Substitutions in a nanobody against a MoaD family protein

The starting design is a nanobody of 122 residues with no dependable modelled position on its target, a MoaD family protein from the TACK group of archaea. All structures and binding changes here come from computation, not measurement.

Target sequence: MRVNVKFHAFYKDVAGTDHVTFEMPEGSTVLDLLRAIEERFEGFRGKLIDRKVGSRSYILVRRGEWPGMEDALEDGDEFSLFPPLGGG

Starting nanobody: QVQLQESGGGSVQAGGSLKLSCAASGRTSIIFIMGWFRQAPGQDREFVATILIGGDTEYADSVKGRFTISRDNAKNTGYLQMNSLKPEDTAVYYCAAIVLDLRTGEFSYDYWGQGTQVTVSS

The two are predicted to dock like this:
Amino acid sequence: MRVNVKFHAFYKDVAGTDHVTFEMPEGSTVLDLLRAIEERFEGFRGKLIDRKVGSRSYILVRRGEWPGMEDALEDGDEFSLFPPLGGG
Amino acid sequence: QVQLQESGGGSVQAGGSLKLSCAASGRTSIIFIMGWFRQAPGQDREFVATILIGGDTEYADSVKGRFTISRDNAKNTGYLQMNSLKPEDTAVYYCAAIVLDLRTGEFSYDYWGQGTQVTVSS
């Protein structure tokens, strides 16, 4: 299944592009997508898999909402990845 | 360029309530994501709350259960309802936003308001 990610603000520079499409296995989760982003883009390595409760290190949005890490991906999903507000 | 204007600050006794507002200027610019931050004298600016255009919210642990962030998309305005205020809530409160320009479809990042003072006396 195909999942689209848009990078916003300075994350475009971190990724070296403003968007990417992943081919994800059926049954993949949002957490799997975050791992795929870290694997493909060295600038995100170690920064998206947040193990600290209450840490704000980025904003991930699907259709105007925060997805849960264990939520299933759907074919044609679009995600936007922003730096944290006030983080500049 | 969009301007953010905070209002609703003031002085209140502990246990009291205040409601802050953050209005975005511009007829074709809308708040996509908005947040409240605060800074007490001698402290780093800290995150308070954020709300997405779809209505999802996040709060700092220190305010969860007492503060409620909301938005009125028709007025292009966000709000912070602050209940059960404590002296440690005393700070300048800033709103920040990511704004979508409806004419271009482009996001503009990291707009800040001028700040509004909240003072909570014991």
């Amino acid at each position: 299944m195909r999942v689209n990610v848009k990078f916003h603000a300075f994350y475009k520079d971190v990724a070296g592009t403003d968007h990417v499409t992943f081919e994800m296995p059926e049954g993949s989760t949002v957490l799997d997508l975050l791992r795929a982003i870290e694997e493909r883009f060295e600038g995100f390595r170690g920064k998206l898999i947040d193990r600290k409760v209450g840490s704000r290190s980025y904003i991930l949005v699907r259709r105007g909402e925060w997805p849960g890490m264990e939520d299933a991906l759907e074919d044609g999903d679009e995600f936007s990845l922003f730096p944290p507000l006030g983080g500049g | 360029q969009v301007q953010l204007q905070e209002s609703g600050g003031g002085s209140v006794q502990a246990g009291g309530s205040l409601k802050l507002s953050c209005a975005a200027s511009g007829r074709t610019s809308i708040i996509f994501i908005m947040g409240w931050f605060r800074q007490a004298p001698g402290q780093d600016r800290e995150f308070v709350a954020t709300i997405l255009i779809g209505g999802d919210t996040e709060y700092a642990d220190s305010v969860k259960g007492r503060f409620t962030i909301s938005r009125d998309n028709a007025k292009n305005t966000g709000y912070l309802q602050m209940n059960s205020l404590k002296p440690e809530d005393t700070a300048v409160y800033y709103c920040a936003a990511i704004v979508l320009d409806l004419r271009t479809g482009e996001f503009s990042y990291d707009y800040w308001g001028q700040g509004t003072q909240v003072t909570v006396s014991s």

Residues are numbered sequentially along each chain, not by an antibody scheme. Each trial modifies the parent, meaning the best design so far, and is compared with it.

Q: What does Tyr109Gln, in CDR3, do to the starting design?

A: Computed binding goes down. Glutamine keeps a polar tip but gives up the aromatic ring. That ring may be useful, although neither design is placed securely enough to reveal a lost contact.

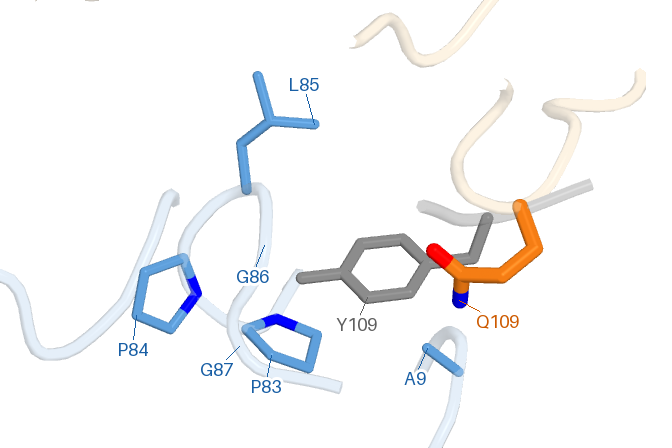
Tyr109Gln, with the old side chain in gray, the new one in orange, and target residues including Ala9, Pro83 and Leu85 in blue. Each close-up shows one of several predicted models, with close polar atoms joined by dashes; the text counts only contacts that most of the models share.

Q: How does Phe107Leu, also in CDR3, fare?

A: It comes out behind in the prediction. Leucine is still hydrophobic, so the size or flat shape of phenylalanine may matter. With both placements uncertain, no contacts can confirm this.

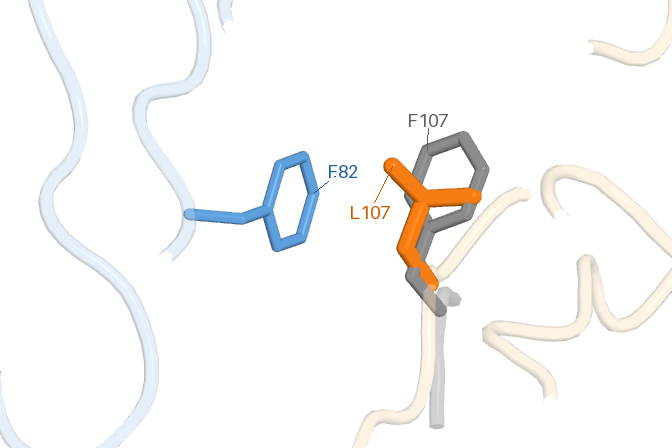
Phe107Leu beside target Phe82, with the old binder overlaid on the new pose.

Q: What follows from Ile98Gln, near the start of CDR3?

A: This substitution is expected to hurt. Neither version settles into a reliable position, so a preference for a nonpolar side chain here is only an inference from the chemistry.

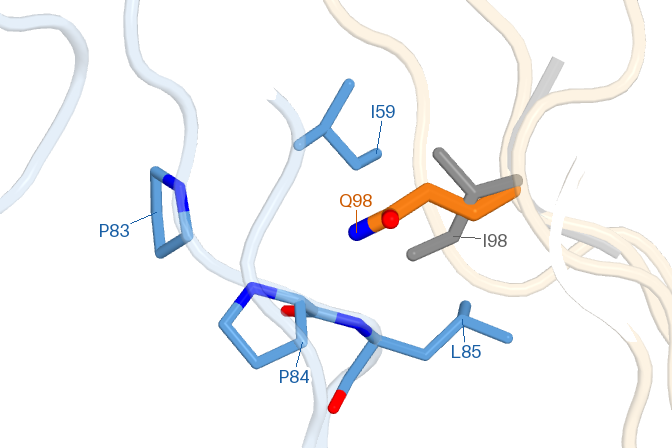
Ile98Gln near target Ile59, Pro84 and Leu85, with the old binder overlaid on the new pose.

Q: What is the effect of Thr57Tyr, in CDR2?

A: It is predicted to boost binding, and the variant becomes the parent. The nanobody now takes a credible position, with its Tyr57 just grazing target Trp66. The larger aromatic side chain may help settle CDR2 there, but so light a contact hardly explains the whole gain.

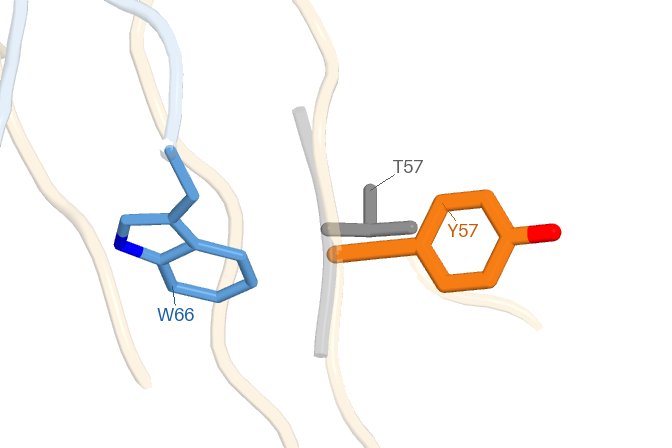
Thr57Tyr beside target Trp66.

Q: How does Thr50Glu, in CDR2, compare with this parent?

A: Computed binding stays about level, so the parent is kept. Binder Thr50 rests against target Trp66, and Glu50 keeps that contact while adding a salt bridge to target Arg56. Elsewhere, binder Ala96 gains contact with target Leu85, while binder Ile33 loses target Phe82 and Leu85. The gains and losses may cancel.

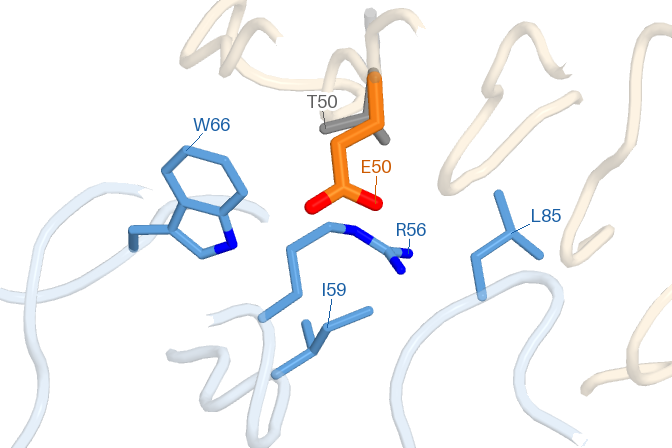
Thr50Glu among target Arg56, Ile59, Trp66 and Leu85.

Q: What happens with Glu58His, in CDR2?

A: The substitution is expected to reduce affinity. Binder Glu58 lies against target Trp66, whereas the histidine variant cannot be placed reliably. Losing the negative charge or the flexible side chain could be responsible.

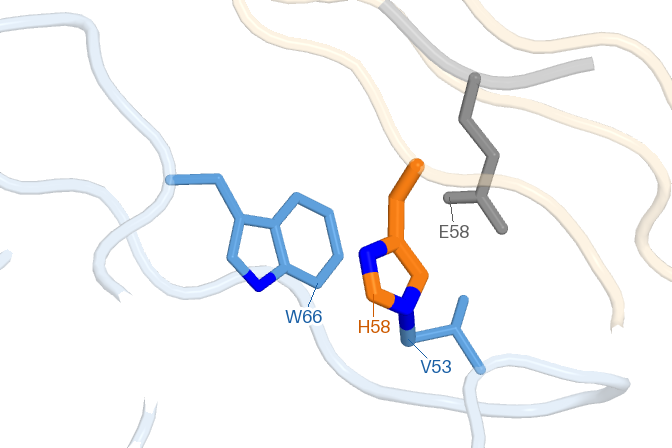
Glu58His with target Val53 and Trp66.

Q: What does Ile33Gln+Met34His do in CDR1?

A: Computed binding goes down sharply. Binder Ile33 sits against target Ile59, Phe82 and Leu85, and binder Met34 only brushes that leucine. The variant has no well-defined position. Polar side chains probably suit this hydrophobic patch poorly, though the two effects cannot be separated.

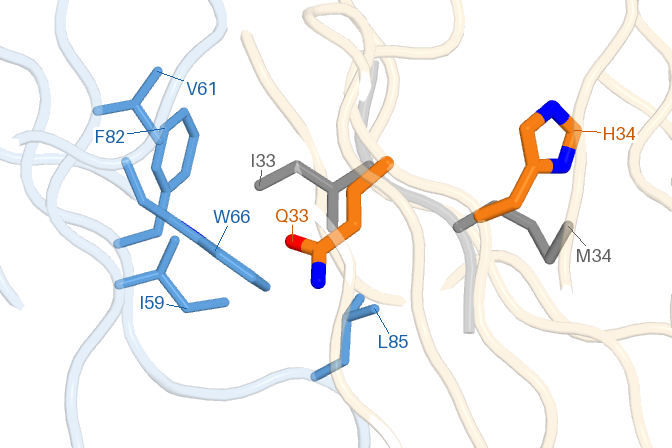
Ile33Gln+Met34His overlaid on the earlier design's pose, near target Ile59, Phe82 and Leu85.

Q: And Met34Phe alone, in the same loop?

A: It is predicted to diminish binding, and the placement becomes uncertain. The marginal contact between binder Met34 and target Leu85 explains little. This position usually points into a nanobody's core, so a rigid ring might disturb the support for CDR1.

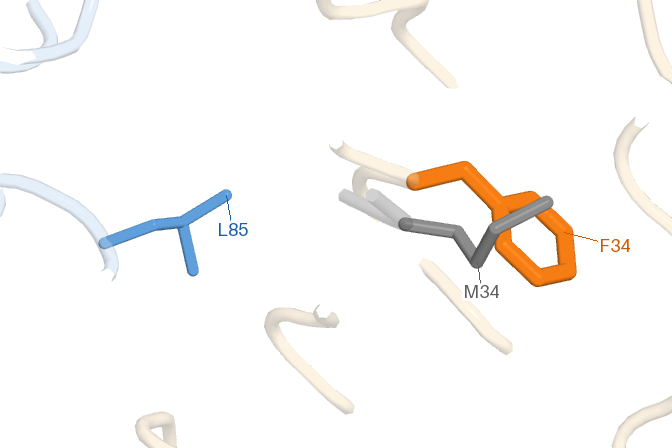
Met34Phe near target Leu85.

Q: How does Leu100Glu, in CDR3, turn out?

A: It comes out ahead in the prediction and joins Thr57Tyr in the parent. Neither leucine nor glutamate makes a persistent contact with the target at this stage, so the contacts leave the gain unexplained.

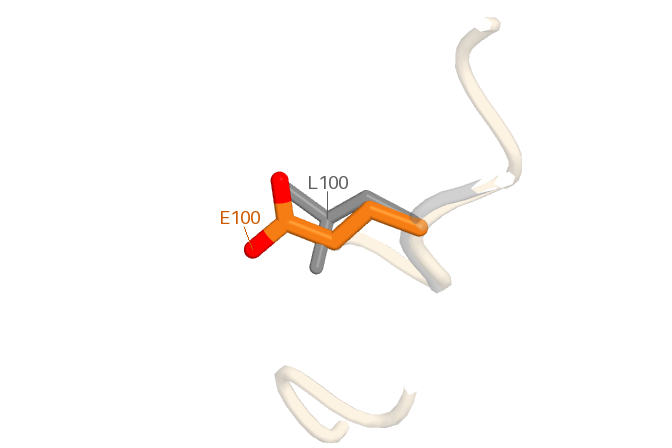
Leu100Glu, with no target residue close enough to be drawn.

Q: What comes of Phe32Leu+Phe107Trp, spanning CDR1 and CDR3?

A: The pair is expected to hurt badly. Binder Phe32 contacts target Val61 and Phe82, while binder Phe107 contacts target His8 and Phe82. The variant finds no convincing position. Shrinking one side chain and enlarging the other may spoil the fit against these target strands, but neither can be blamed individually.

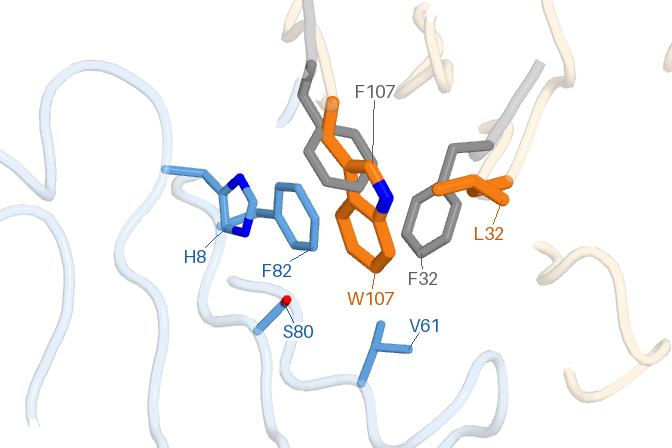
Phe32Leu+Phe107Trp with target His8, Val61, Ser80 and Phe82.

Q: What does Leu52Tyr do in CDR2?

A: Computed binding goes down steeply. Binder Leu52 nestles against target Val61, Glu65 and Trp66, and with tyrosine the complex loses its clear arrangement. The longer, rigid side chain may be too much for a space that accommodates leucine.

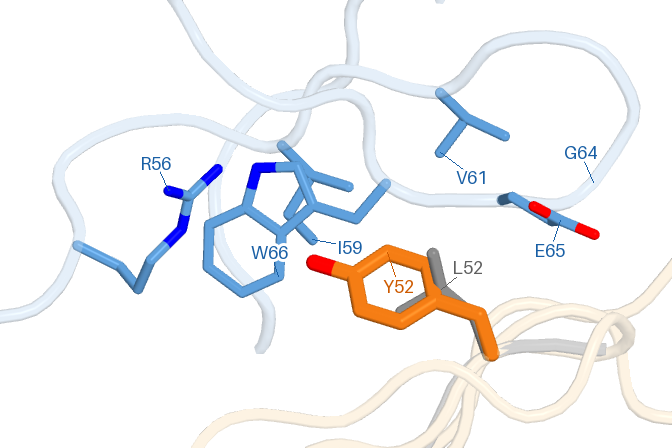
Leu52Tyr among target residues including Val61, Glu65 and Trp66.

Q: How does Thr50Glu+Ile98Leu, in CDR2 and CDR3, fare?

A: It is expected to enhance affinity greatly, and both substitutions enter the parent. Binder Thr50 lies against target Ser55 and Trp66, whereas Glu50 forms a salt bridge with target Arg56. Binder Ile98 touches target Phe82 and Leu85, and Leu98 keeps only Phe82. The nanobody also shifts. Its Phe32 leaves target Phe82 for Gly64, Glu65 and Trp66, its Ile33 loses target Phe82, and its Leu52 loses target Val61.

Thr50Glu alone is neutral in an earlier parent, and Ile98Leu is not tried alone. One possibility is that leucine's different branching permits a position in which the salt bridge pays off, but the credit belongs to the pair.

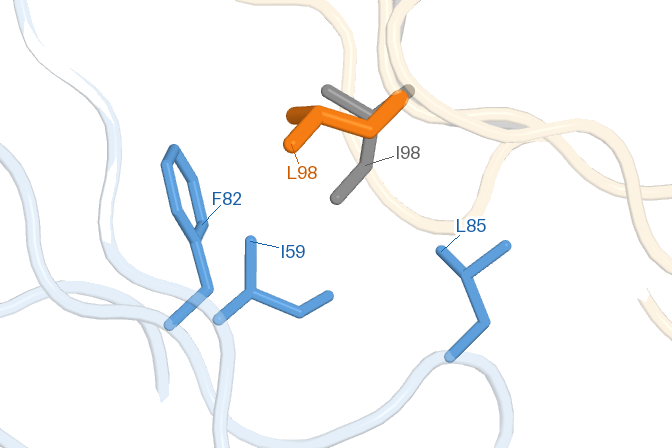
Ile98Leu near target Ile59, Phe82 and Leu85, with the old binder overlaid on the new pose.

Q: What is the effect of Leu102Phe, in CDR3?

A: The variant comes out far behind in the prediction. Binder Leu102 leans on target Arg63 and makes a backbone hydrogen bond to it, while the variant has no trustworthy placement. Phenylalanine offers the same backbone groups, so its bulk may be keeping the loop from seating.

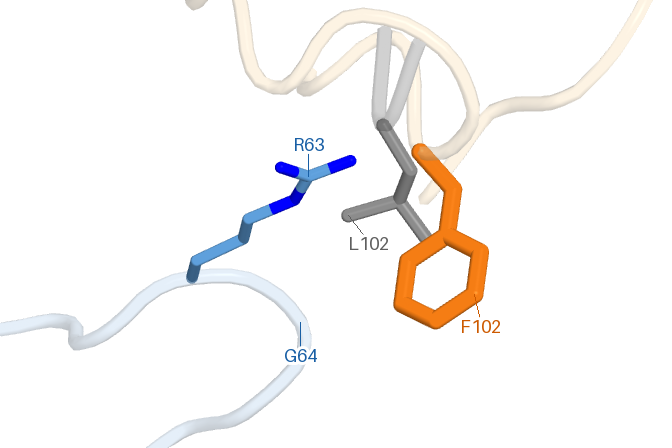
Leu102Phe beside target Arg63 and Gly64.

Q: What happens with Glu50Tyr, in CDR2?

A: It is predicted to diminish binding greatly. Binder Tyr50 touches target Arg56 and Leu85 but cannot reproduce glutamate's salt bridge to the arginine. The nanobody moves, so that its Phe32 returns to target Phe82 from Gly64, Glu65 and Trp66, and its Leu52 picks up target Val61 and Gly64. This suggests that the charge pair helps hold the parent's arrangement.

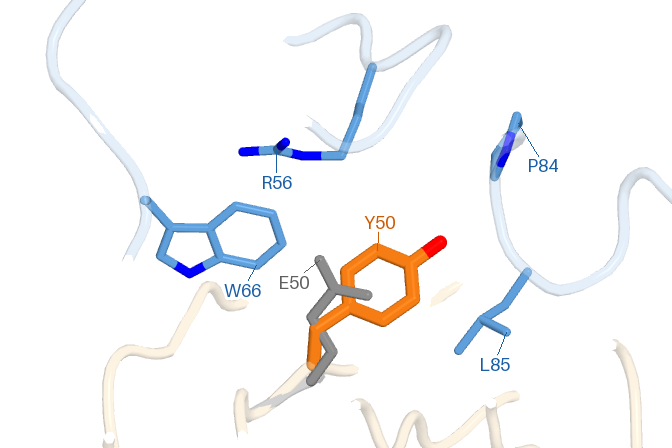
Glu50Tyr near target Arg56, Trp66 and Leu85, with the old binder overlaid on the new pose.

Q: How does Phe32Tyr, in CDR1, compare with the parent?

A: Computed binding goes down by a wide margin. Binder Phe32 meets target Val61, Gly64, Glu65 and Trp66, and tyrosine trades Gly64 and Glu65 for Ile59. Binder Ile33 exchanges target Trp66 for Pro84, which binder Glu50 also reaches. In the nanobody framework, Phe47 moves from target Arg56 to Gly86, a contact that binder Phe37 loses. The added hydroxyl may be hard to accommodate, forcing these wider adjustments.

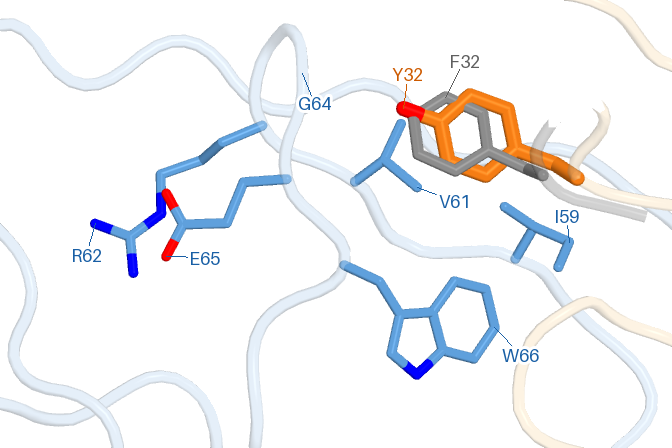
Phe32Tyr among target residues including Ile59, Val61, Gly64 and Trp66.

Q: What does Phe107Tyr+Tyr109Asn do in CDR3?

A: Together they are expected to reduce affinity severely. Either ring at binder position 107 contacts target Val61, Ser80 and Phe82. Binder Tyr109 lies against target Ala9, Phe82, Pro83 and Leu85 and hydrogen-bonds to the backbone of Pro83 and Pro84, whereas the shorter Asn109 retains only Phe82. Those losses are a plausible cause, though a cost from the new hydroxyl at 107 cannot be excluded.

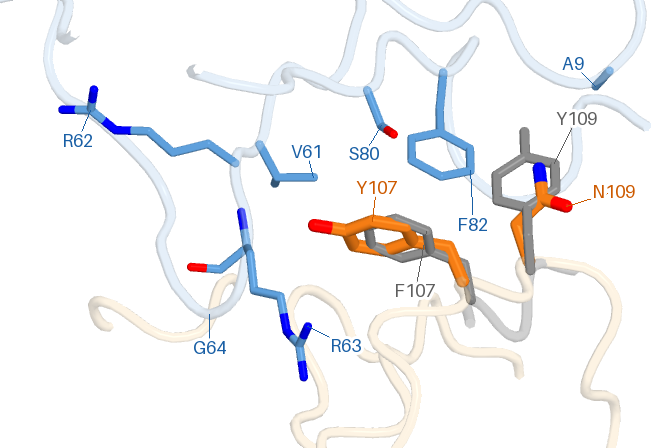
Phe107Tyr+Tyr109Asn with target residues including Ala9, Val61, Ser80 and Phe82.

Q: What follows from Leu102Ile+Phe107Trp, in the same loop?

A: This pair lands far behind in the prediction. In the parent, Leu102 engages target Arg63, and Phe107 covers target Val61, Ser80 and Phe82. The variant's position is unresolved. Branching nearer the backbone at 102, a larger ring at 107, or both may upset the fit of CDR3.

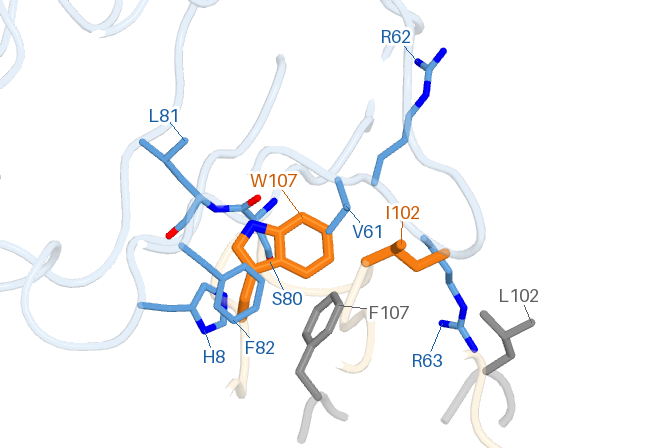
Leu102Ile+Phe107Trp overlaid on the earlier design's pose, near target Val61, Arg63, Ser80 and Phe82.

The best design overall carries Thr50Glu+Thr57Tyr+Ile98Leu+Leu100Glu. It comes out far ahead of the start in the prediction, and its interface is modelled with moderate confidence.

Final nanobody: QVQLQESGGGSVQAGGSLKLSCAASGRTSIIFIMGWFRQAPGQDREFVAEILIGGDYEYADSVKGRFTISRDNAKNTGYLQMNSLKPEDTAVYYCAALVEDLRTGEFSYDYWGQGTQVTVSS

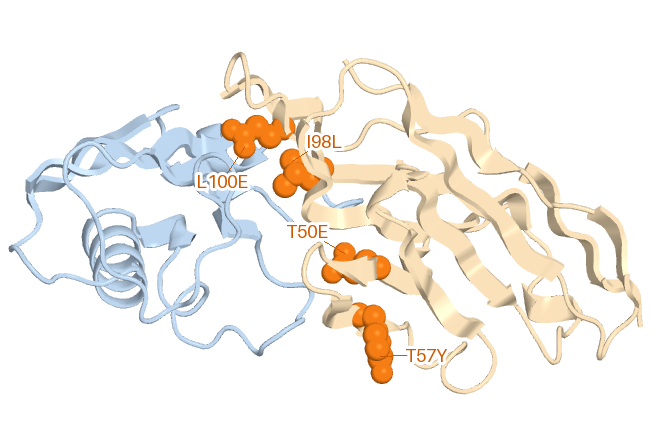
The whole final complex, with the target in pale blue, the binder in pale orange, and side chains that differ from the start as orange spheres.

Against this target, the predictions favor closely fitted hydrophobic side chains over its strand residues Ile59, Val61 and Phe82 and its loop residues Trp66 and Leu85. The binder supplies phenylalanines at 32 and 107, aliphatic side chains at 33, 52 and 98, and a tyrosine at 109 that combines packing with hydrogen bonds to the target backbone. Binder Phe37, Asp110 and Trp112 meet the target's tail around Gly86.

They also favor binder Glu50 opposite target Arg56, in combination with Leu98, and binder Leu102 against target Arg63. In the final model, binder Glu100 also touches that Arg63 and hydrogen-bonds to the backbone of target Gly64. Tyrosine is preferred to threonine at binder position 57, despite making little contact.

The binder changes that the predictions disfavor are rings at 34, 50, 52 or 102, a hydroxyl on Phe32, histidine at 58, glutamine at 98 or 109, and leucine at 107. Polar residues at 33 and 34 and tryptophan at 107 are also suspect, though tested only in pairs. Shape appears to count alongside hydrophobicity, since even a conservative substitution can cost much of the computed binding.